# Side-chain changes in a minibinder against a bacterial HPr domain

The target was a bacterial HPr domain-containing protein, possibly represented here by just one domain.

Target sequence: MSAAPTVEKQFTVRSELGLHARPAGRLASIAGRFECEITLGRGDEWVSGSSVLSILCLAAIQGTTLRVRAIGADAEQAVMELGALIESEDDEANSGSA

The binder was an 86-residue miniprotein with three helices.

Starting design: SIENYSVEELKKATAELVREAEGVEPGHAEIFERELMEMDIEEFREFLEDYIEAIERKAKKAKSEEDREMFERIVEILREILEVVQ

Backbone model:
Amino acid sequence: MSAAPTVEKQFTVRSELGLHARPAGRLASIAGRFECEITLGRGDEWVSGSSVLSILCLAAIQGTTLRVRAIGADAEQAVMELGALIESEDDEANSGSA
Amino acid sequence: SIENYSVEELKKATAELVREAEGVEPGHAEIFERELMEMDIEEFREFLEDYIEAIERKAKKAKSEEDREMFERIVEILREILEVVQ
């Protein structure tokens, strides 16, 4: 057991507004809860999953494919939870009904 | 004191704090600042709550005392902003 696990999966942005500042802040908050190093990739561009400003610079609109990569003890859980957030469709529409 | 700041001034202060916390160039903050200005007050509160949690965790993980102190100071100011807009 010499190396920390690396997990990487692809997810598609489903929100009509894309990964704007509100979901970017949510991603950074959730990423901070894990014991792993998390990056988000669009094409060849990779940014820290804990940086709101870098996430915004990916300019991930609806339909954008992003990769989530995590290296660390809870990497699999981190990738799945961040992926679920990326693929959530509309926090604004659901907040009023939930 | 920030109690007399308008919401727009609080959002500009928040953008500066986020830029400081993330150590990135001003061009990246311009997009973020514009998006902050477009948030209604409830969205702004929710962003502050999420970001405060994120920076608190960065403070706990900081490798140097200087970084930890910076993050803690930024959290303190963000909490003051949150109190004003609640």

The site on the target was mostly helical. One stretch ran from H20 to F34 and included the positively charged R22, R26 and R33. Another began at S50 and S51 and continued through the nonpolar V52, L53, L56 and C57.

All structures were predicted, and every gain, loss or retention of binding was assessed by computation rather than experiment. Each mutant was made from, and compared with, the best design at that point, called the parent. Mutations always refer to the binder.

## 1. E46D

Binder E46, in helix 3, lay against target R22 and formed a salt bridge with it. Shortening it to aspartate left the modelled interaction about as strong as before, and the parent was kept. D46 only grazed R22, suggesting that this bridge was dispensable, perhaps because binder D50 also paired with that arginine.

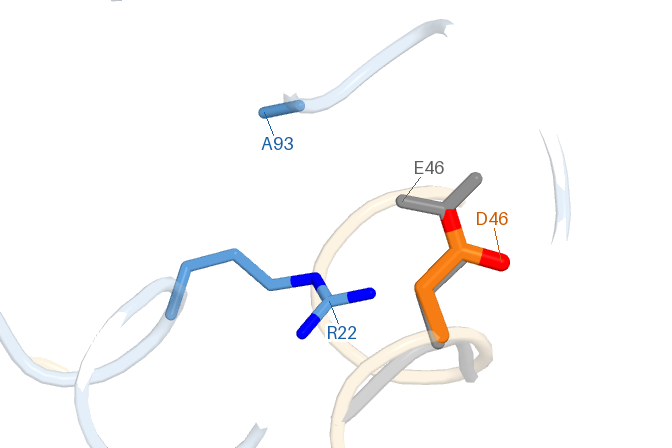
E46D near target R22 and A93, with the old side chain in gray, the new one in orange and target residues in blue. In every panel, a dashed line is a polar contact in that particular model; some don't hold up in repeat predictions, and the text doesn't count them.

## 2. E22P

Binder E22, in helix 1, rested against target S51, V52 and L53, hydrogen bonding to S51 and to the backbone of the other two. Proline here was expected to reduce affinity sharply and was rejected. The mutant could not be placed reliably on the target. Proline lacks the carboxylate that made those bonds and may also have distorted the helix.

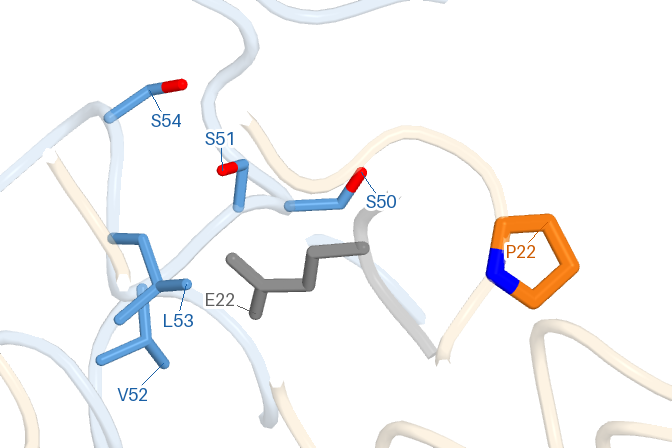
E22P laid onto the parent's pose, beside target S50 through S54.

## 3. A54L

Binder A54, in helix 3, touched only target A28. With leucine in its place, the modelled interaction got stronger, and this mutant became the parent. L54 kept the A28 contact and reached target S50, probably filling space that alanine had left empty. Elsewhere, binder D50 gained a backbone hydrogen bond with target S29, while binder K61 lost its bond to the backbone of target G32.

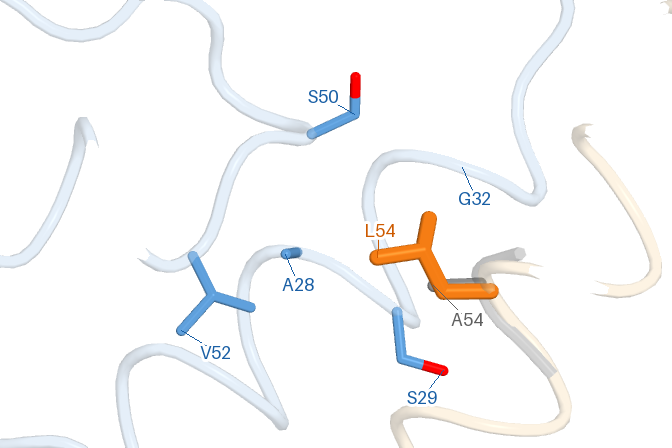
A54L among target A28, S29, G32, S50 and V52.

## 4. E35Q and E53D

Binder E35, in helix 2, sat against target H20 and A21 and hydrogen bonded to the A21 backbone. Binder E53, in helix 3, had a hydrogen bond to target S29 and a salt bridge to R33. Together the mutations were expected to enhance affinity, and both were carried forward.

Q35 kept the glutamate's contacts, while D53 retained the bridge but lost the S29 bond. These contacts did not explain the gain. A neutral amide may be easier to bury beside A21 than a charge, but neither mutation was tested alone.

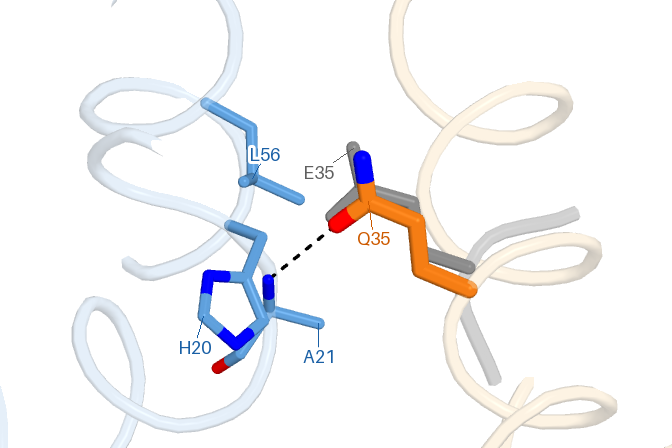
E35Q beside target H20, A21 and L56.

## 5. R19A and E46D

Binder R19, in helix 1, only brushed target L53, and binder E46 formed its salt bridge with target R22. The double mutant was expected to preserve affinity and was not adopted. A19 remained marginal, D46 touched R22 without bridging to it, and binder K61 regained its bond to the target G32 backbone. Again the bridge from position 46 appeared optional, as did the arginine at 19.

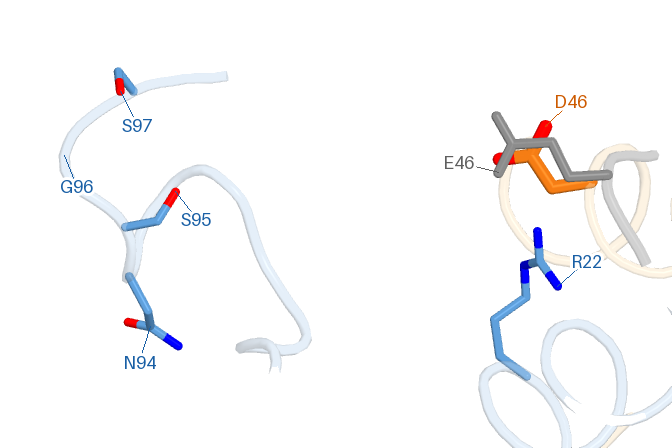
E46D with target R22 and N94 through S97.

## 6. E22Q

Binder E22 lay along target S51, V52 and L53 and hydrogen bonded to each. On exchanging its acid for an amide, the modelled interaction became much weaker, so the glutamate stayed.

Q22 still bonded to S51 and the L53 backbone and touched L53, but it lost its hold on V52 and its close fit against S51. Binder K58 gained a hydrogen bond to target S50. Backbone NH groups exposed at the start of a helix suit a carboxylate, whose oxygens both accept hydrogen bonds. Glutamine matches the shape but lacks the charge and swaps an acceptor for a donor, which probably explained the loss.

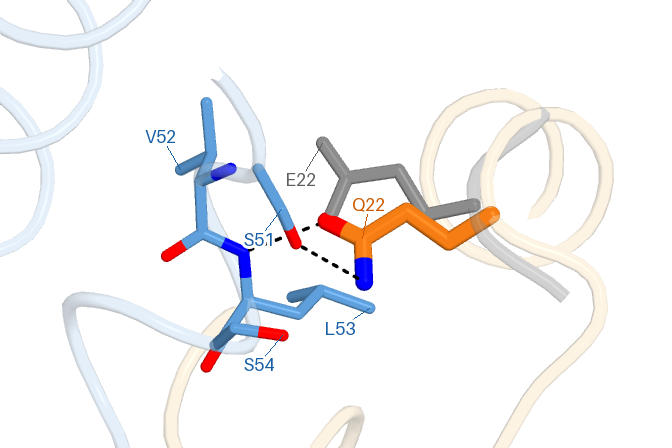
E22Q next to target S51, V52, L53 and S54.

## 7. Q35R and D40G

Binder Q35 contacted target H20 and A21, including the A21 backbone, whereas D40, in a binder loop, had no lasting target contact. The pair was expected to reduce affinity greatly and was discarded. No trustworthy binding pose emerged. Arginine might have been too long for the site, or glycine might have loosened the loop, and the two effects could not be separated.

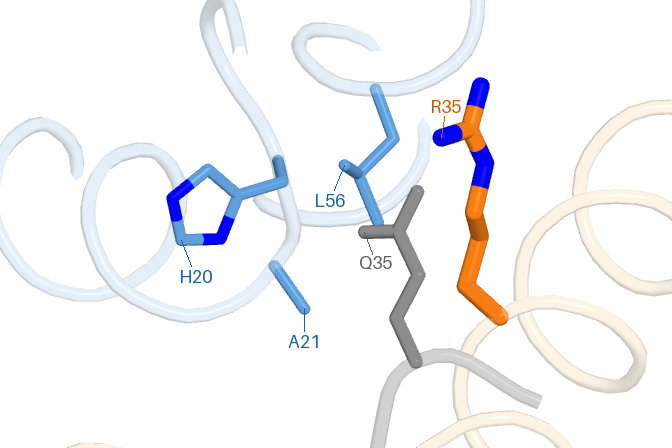
Q35R near target H20, A21 and L56.

## 8. R57N

Binder R57, in helix 3, leaned on target R33, bringing like charges together. With asparagine, the modelled interaction was essentially unchanged, and the parent remained. N57 touched target G32 instead. Binder K58 gained a hydrogen bond to target S50, and binder K61 bonded to the backbone of target G32 and F34. Relieving the apparent repulsion brought no clear benefit, possibly because water screens charges at the rim of an interface.

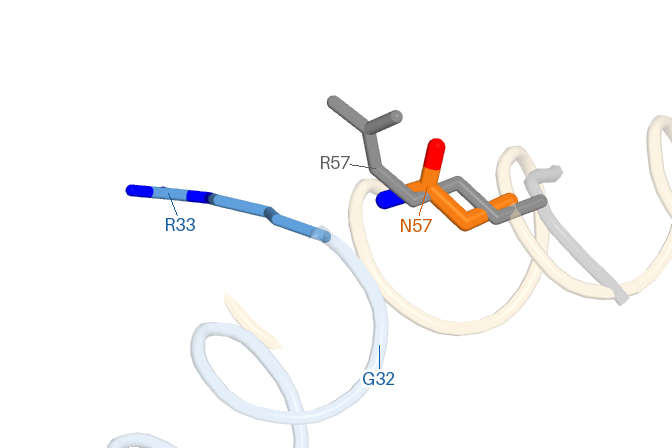
R57N beside target G32 and R33.

## 9. R19W and F32H

Binder R19 made only glancing contact with target L53, while binder F32, in helix 2, nestled among target A21, V52, L53 and L56. The modelled interaction weakened severely, and neither mutation was kept. The binding pose was too uncertain to interpret. Placing polar histidine against a nonpolar patch was a plausible cause, though the bulky tryptophan could also have contributed.

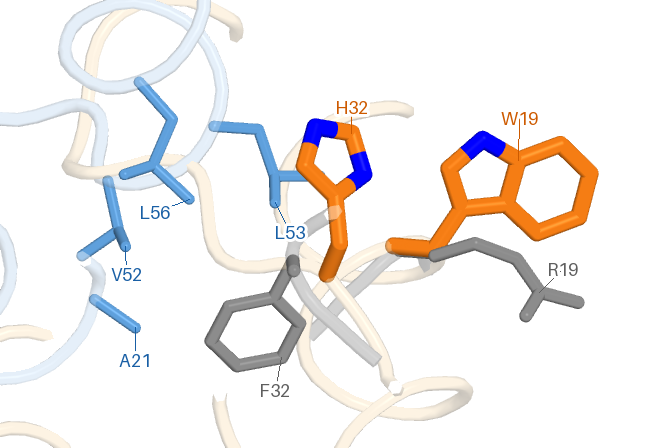
F32H and R19W laid onto the parent's pose, with target A21, V52, L53 and L56.

## 10. D50H

Binder D50, in helix 3, formed salt bridges with target R22 and R26, lay against R26 and S29, and had a backbone hydrogen bond with S29. Histidine was expected to reduce affinity substantially and was rejected.

H50 kept the packing and the backbone bond but lost both bridges. Binder E43 picked up a contact and salt bridge with R22, evidently without compensating. The negative charge between the arginines therefore seemed to matter more than simply occupying the space.

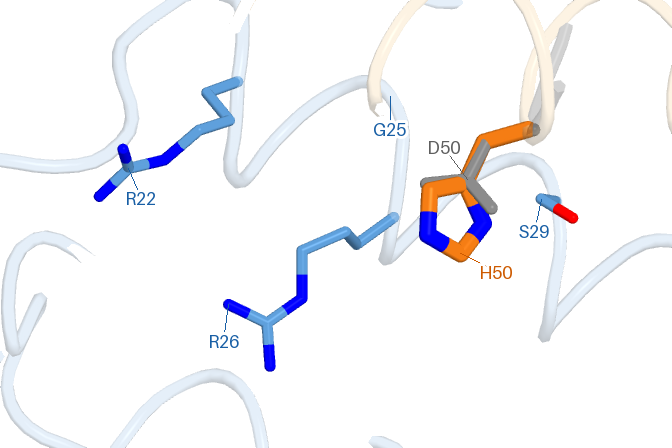
D50H among target R22, G25, R26 and S29.

## 11. Q35V and E42H

Binder Q35 rested on target H20 and A21 and bonded to the A21 backbone, while binder E42, in helix 3, had no consistent target partner. This mutant's modelled interaction was far weaker, and it was set aside. It yielded no dependable pose. Valine cannot make a side-chain hydrogen bond and is less suited to helices, but an effect of E42H could not be excluded.

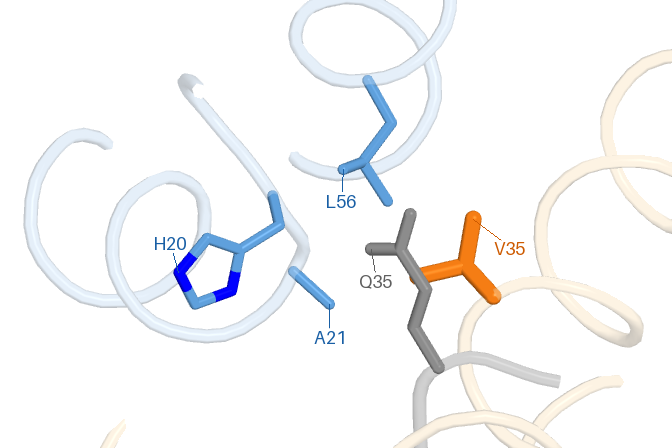
Q35V near target H20, A21 and L56.

## 12. D53N and L54M

In helix 3, binder D53 paired with target R33, and binder L54 touched target A28 and S50. Changing both was expected to reduce affinity by a wide margin, so the parent stood.

N53 lost the salt bridge and only skimmed target S29, while M54 contacted A28 and S29 but no longer S50. Binder R57 gained contact with target G32, and binder D50 stopped packing against target R26. The missing charge, the altered fit at 54 or both could have been responsible.

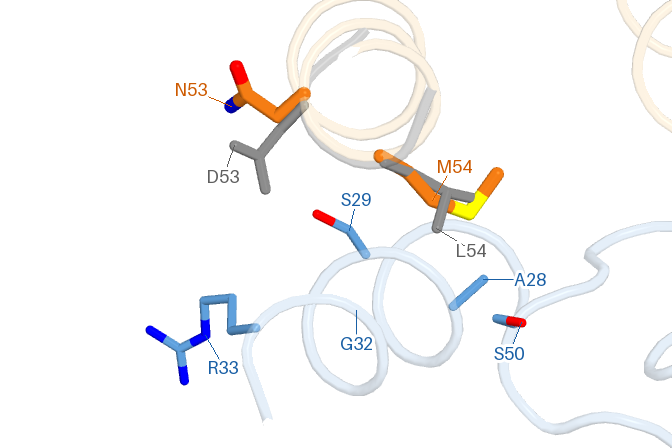
L54M and D53N with target A28, S29, G32, R33 and S50.

## 13. F32L

Binder F32 covered the patch formed by target A21, V52, L53 and L56. Leucine was expected to leave affinity roughly unchanged and was not carried forward. L32 touched only L53 and L56. A smaller nonpolar side chain against those leucines apparently sufficed, with no need for an aromatic ring.

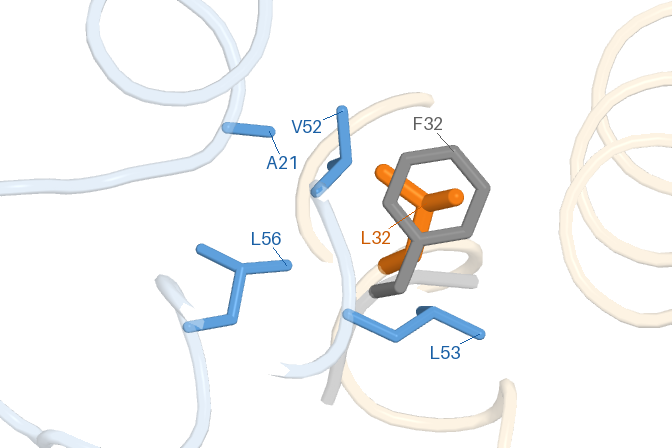
F32L against target A21, V52, L53 and L56.

## 14. E43D

Binder E43, in helix 3, scarcely reached target R22. With aspartate, the modelled interaction held steady, and the parent was retained. D43 lay against R22 and formed a salt bridge with it. That arginine already had binder E46 and D50 as partners, so another acid probably had little to add.

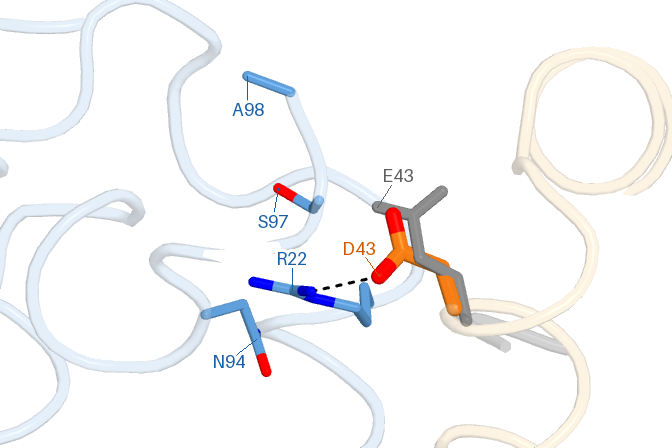
E43D with target R22, N94, S97 and A98.

## 15. F32Q and E43D

Binder F32 contacted target A21, V52, L53 and L56, and binder E43 lay at the edge of target R22's reach. The modelled interaction became much weaker, and the mutant was dropped.

Q32 touched L53 and L56, and D43 again bridged to R22. Binder F47 gained contact with target A21, while binder D50 lost its bridge to R22. Because E43D alone had been neutral, F32Q was the likely cause. Glutamine touched the same residues as the tolerated leucine, which pointed to its polarity as the problem.

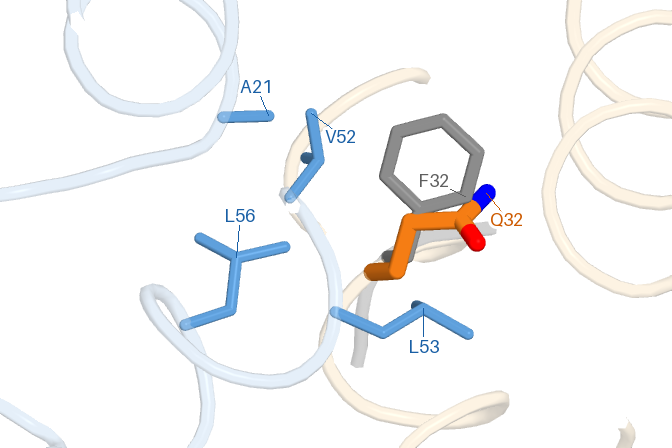
F32Q facing target A21, V52, L53 and L56.

## 16. F32W

Binder F32 sat among target A21, V52, L53 and L56. Enlarging it to tryptophan was expected to reduce affinity markedly, and phenylalanine was kept. W32 contacted A21, L53 and L56 but not V52. Leucine had given up V52 without penalty, so that loss alone did not explain the result. More likely, the larger ring or its polar NH fitted the patch poorly.

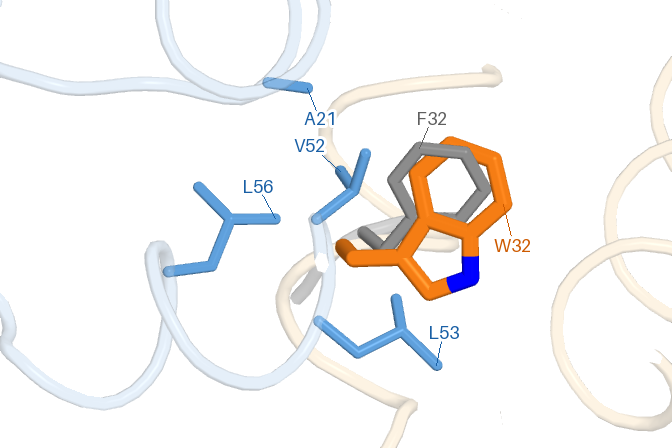
F32W against target A21, V52, L53 and L56.

## The resulting design

The best design overall was mutant 4, which carried A54L, E35Q and E53D. Its modelled interaction was far stronger than that of the starting design, and its interface was predicted with confidence.

Final design: SIENYSVEELKKATAELVREAEGVEPGHAEIFERQLMEMDIEEFREFLEDYIDLIERKAKKAKSEEDREMFERIVEILREILEVVQ

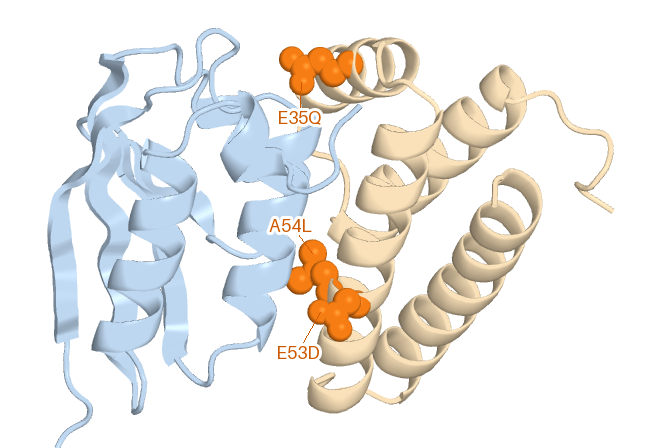
The final complex, with the target in pale blue, the binder in pale orange and side chains that differ from the start as orange spheres.

## What the predictions favored

The predictions favored two acidic anchors on the binder: glutamate at 22, bonding to target S51 and the V52 and L53 backbone, and aspartate at 50, between target R22 and R26. They also favored a medium-sized nonpolar side chain at 32, phenylalanine or leucine, against target L53 and L56. At 54, leucine spanning target A28 and S50 was preferred to alanine.

Glutamine at 35, bonded to the target A21 backbone, and aspartate at 53, paired with target R33, were favored as a pair, though their separate contributions remained unresolved. Binder V18, H28, M39, F47, Y51 and K58 completed the interface but were never varied. The substitutions at 43, 46 and 57, and alanine at 19, made little predicted difference, even when salt bridges came or went.

The clearest things to avoid were removing the charge at 22 or 50 and placing a polar or oversized side chain at 32. Arginine or valine at 35, asparagine at 53 and methionine at 54 also warranted caution, although each was disfavored only in a double mutant.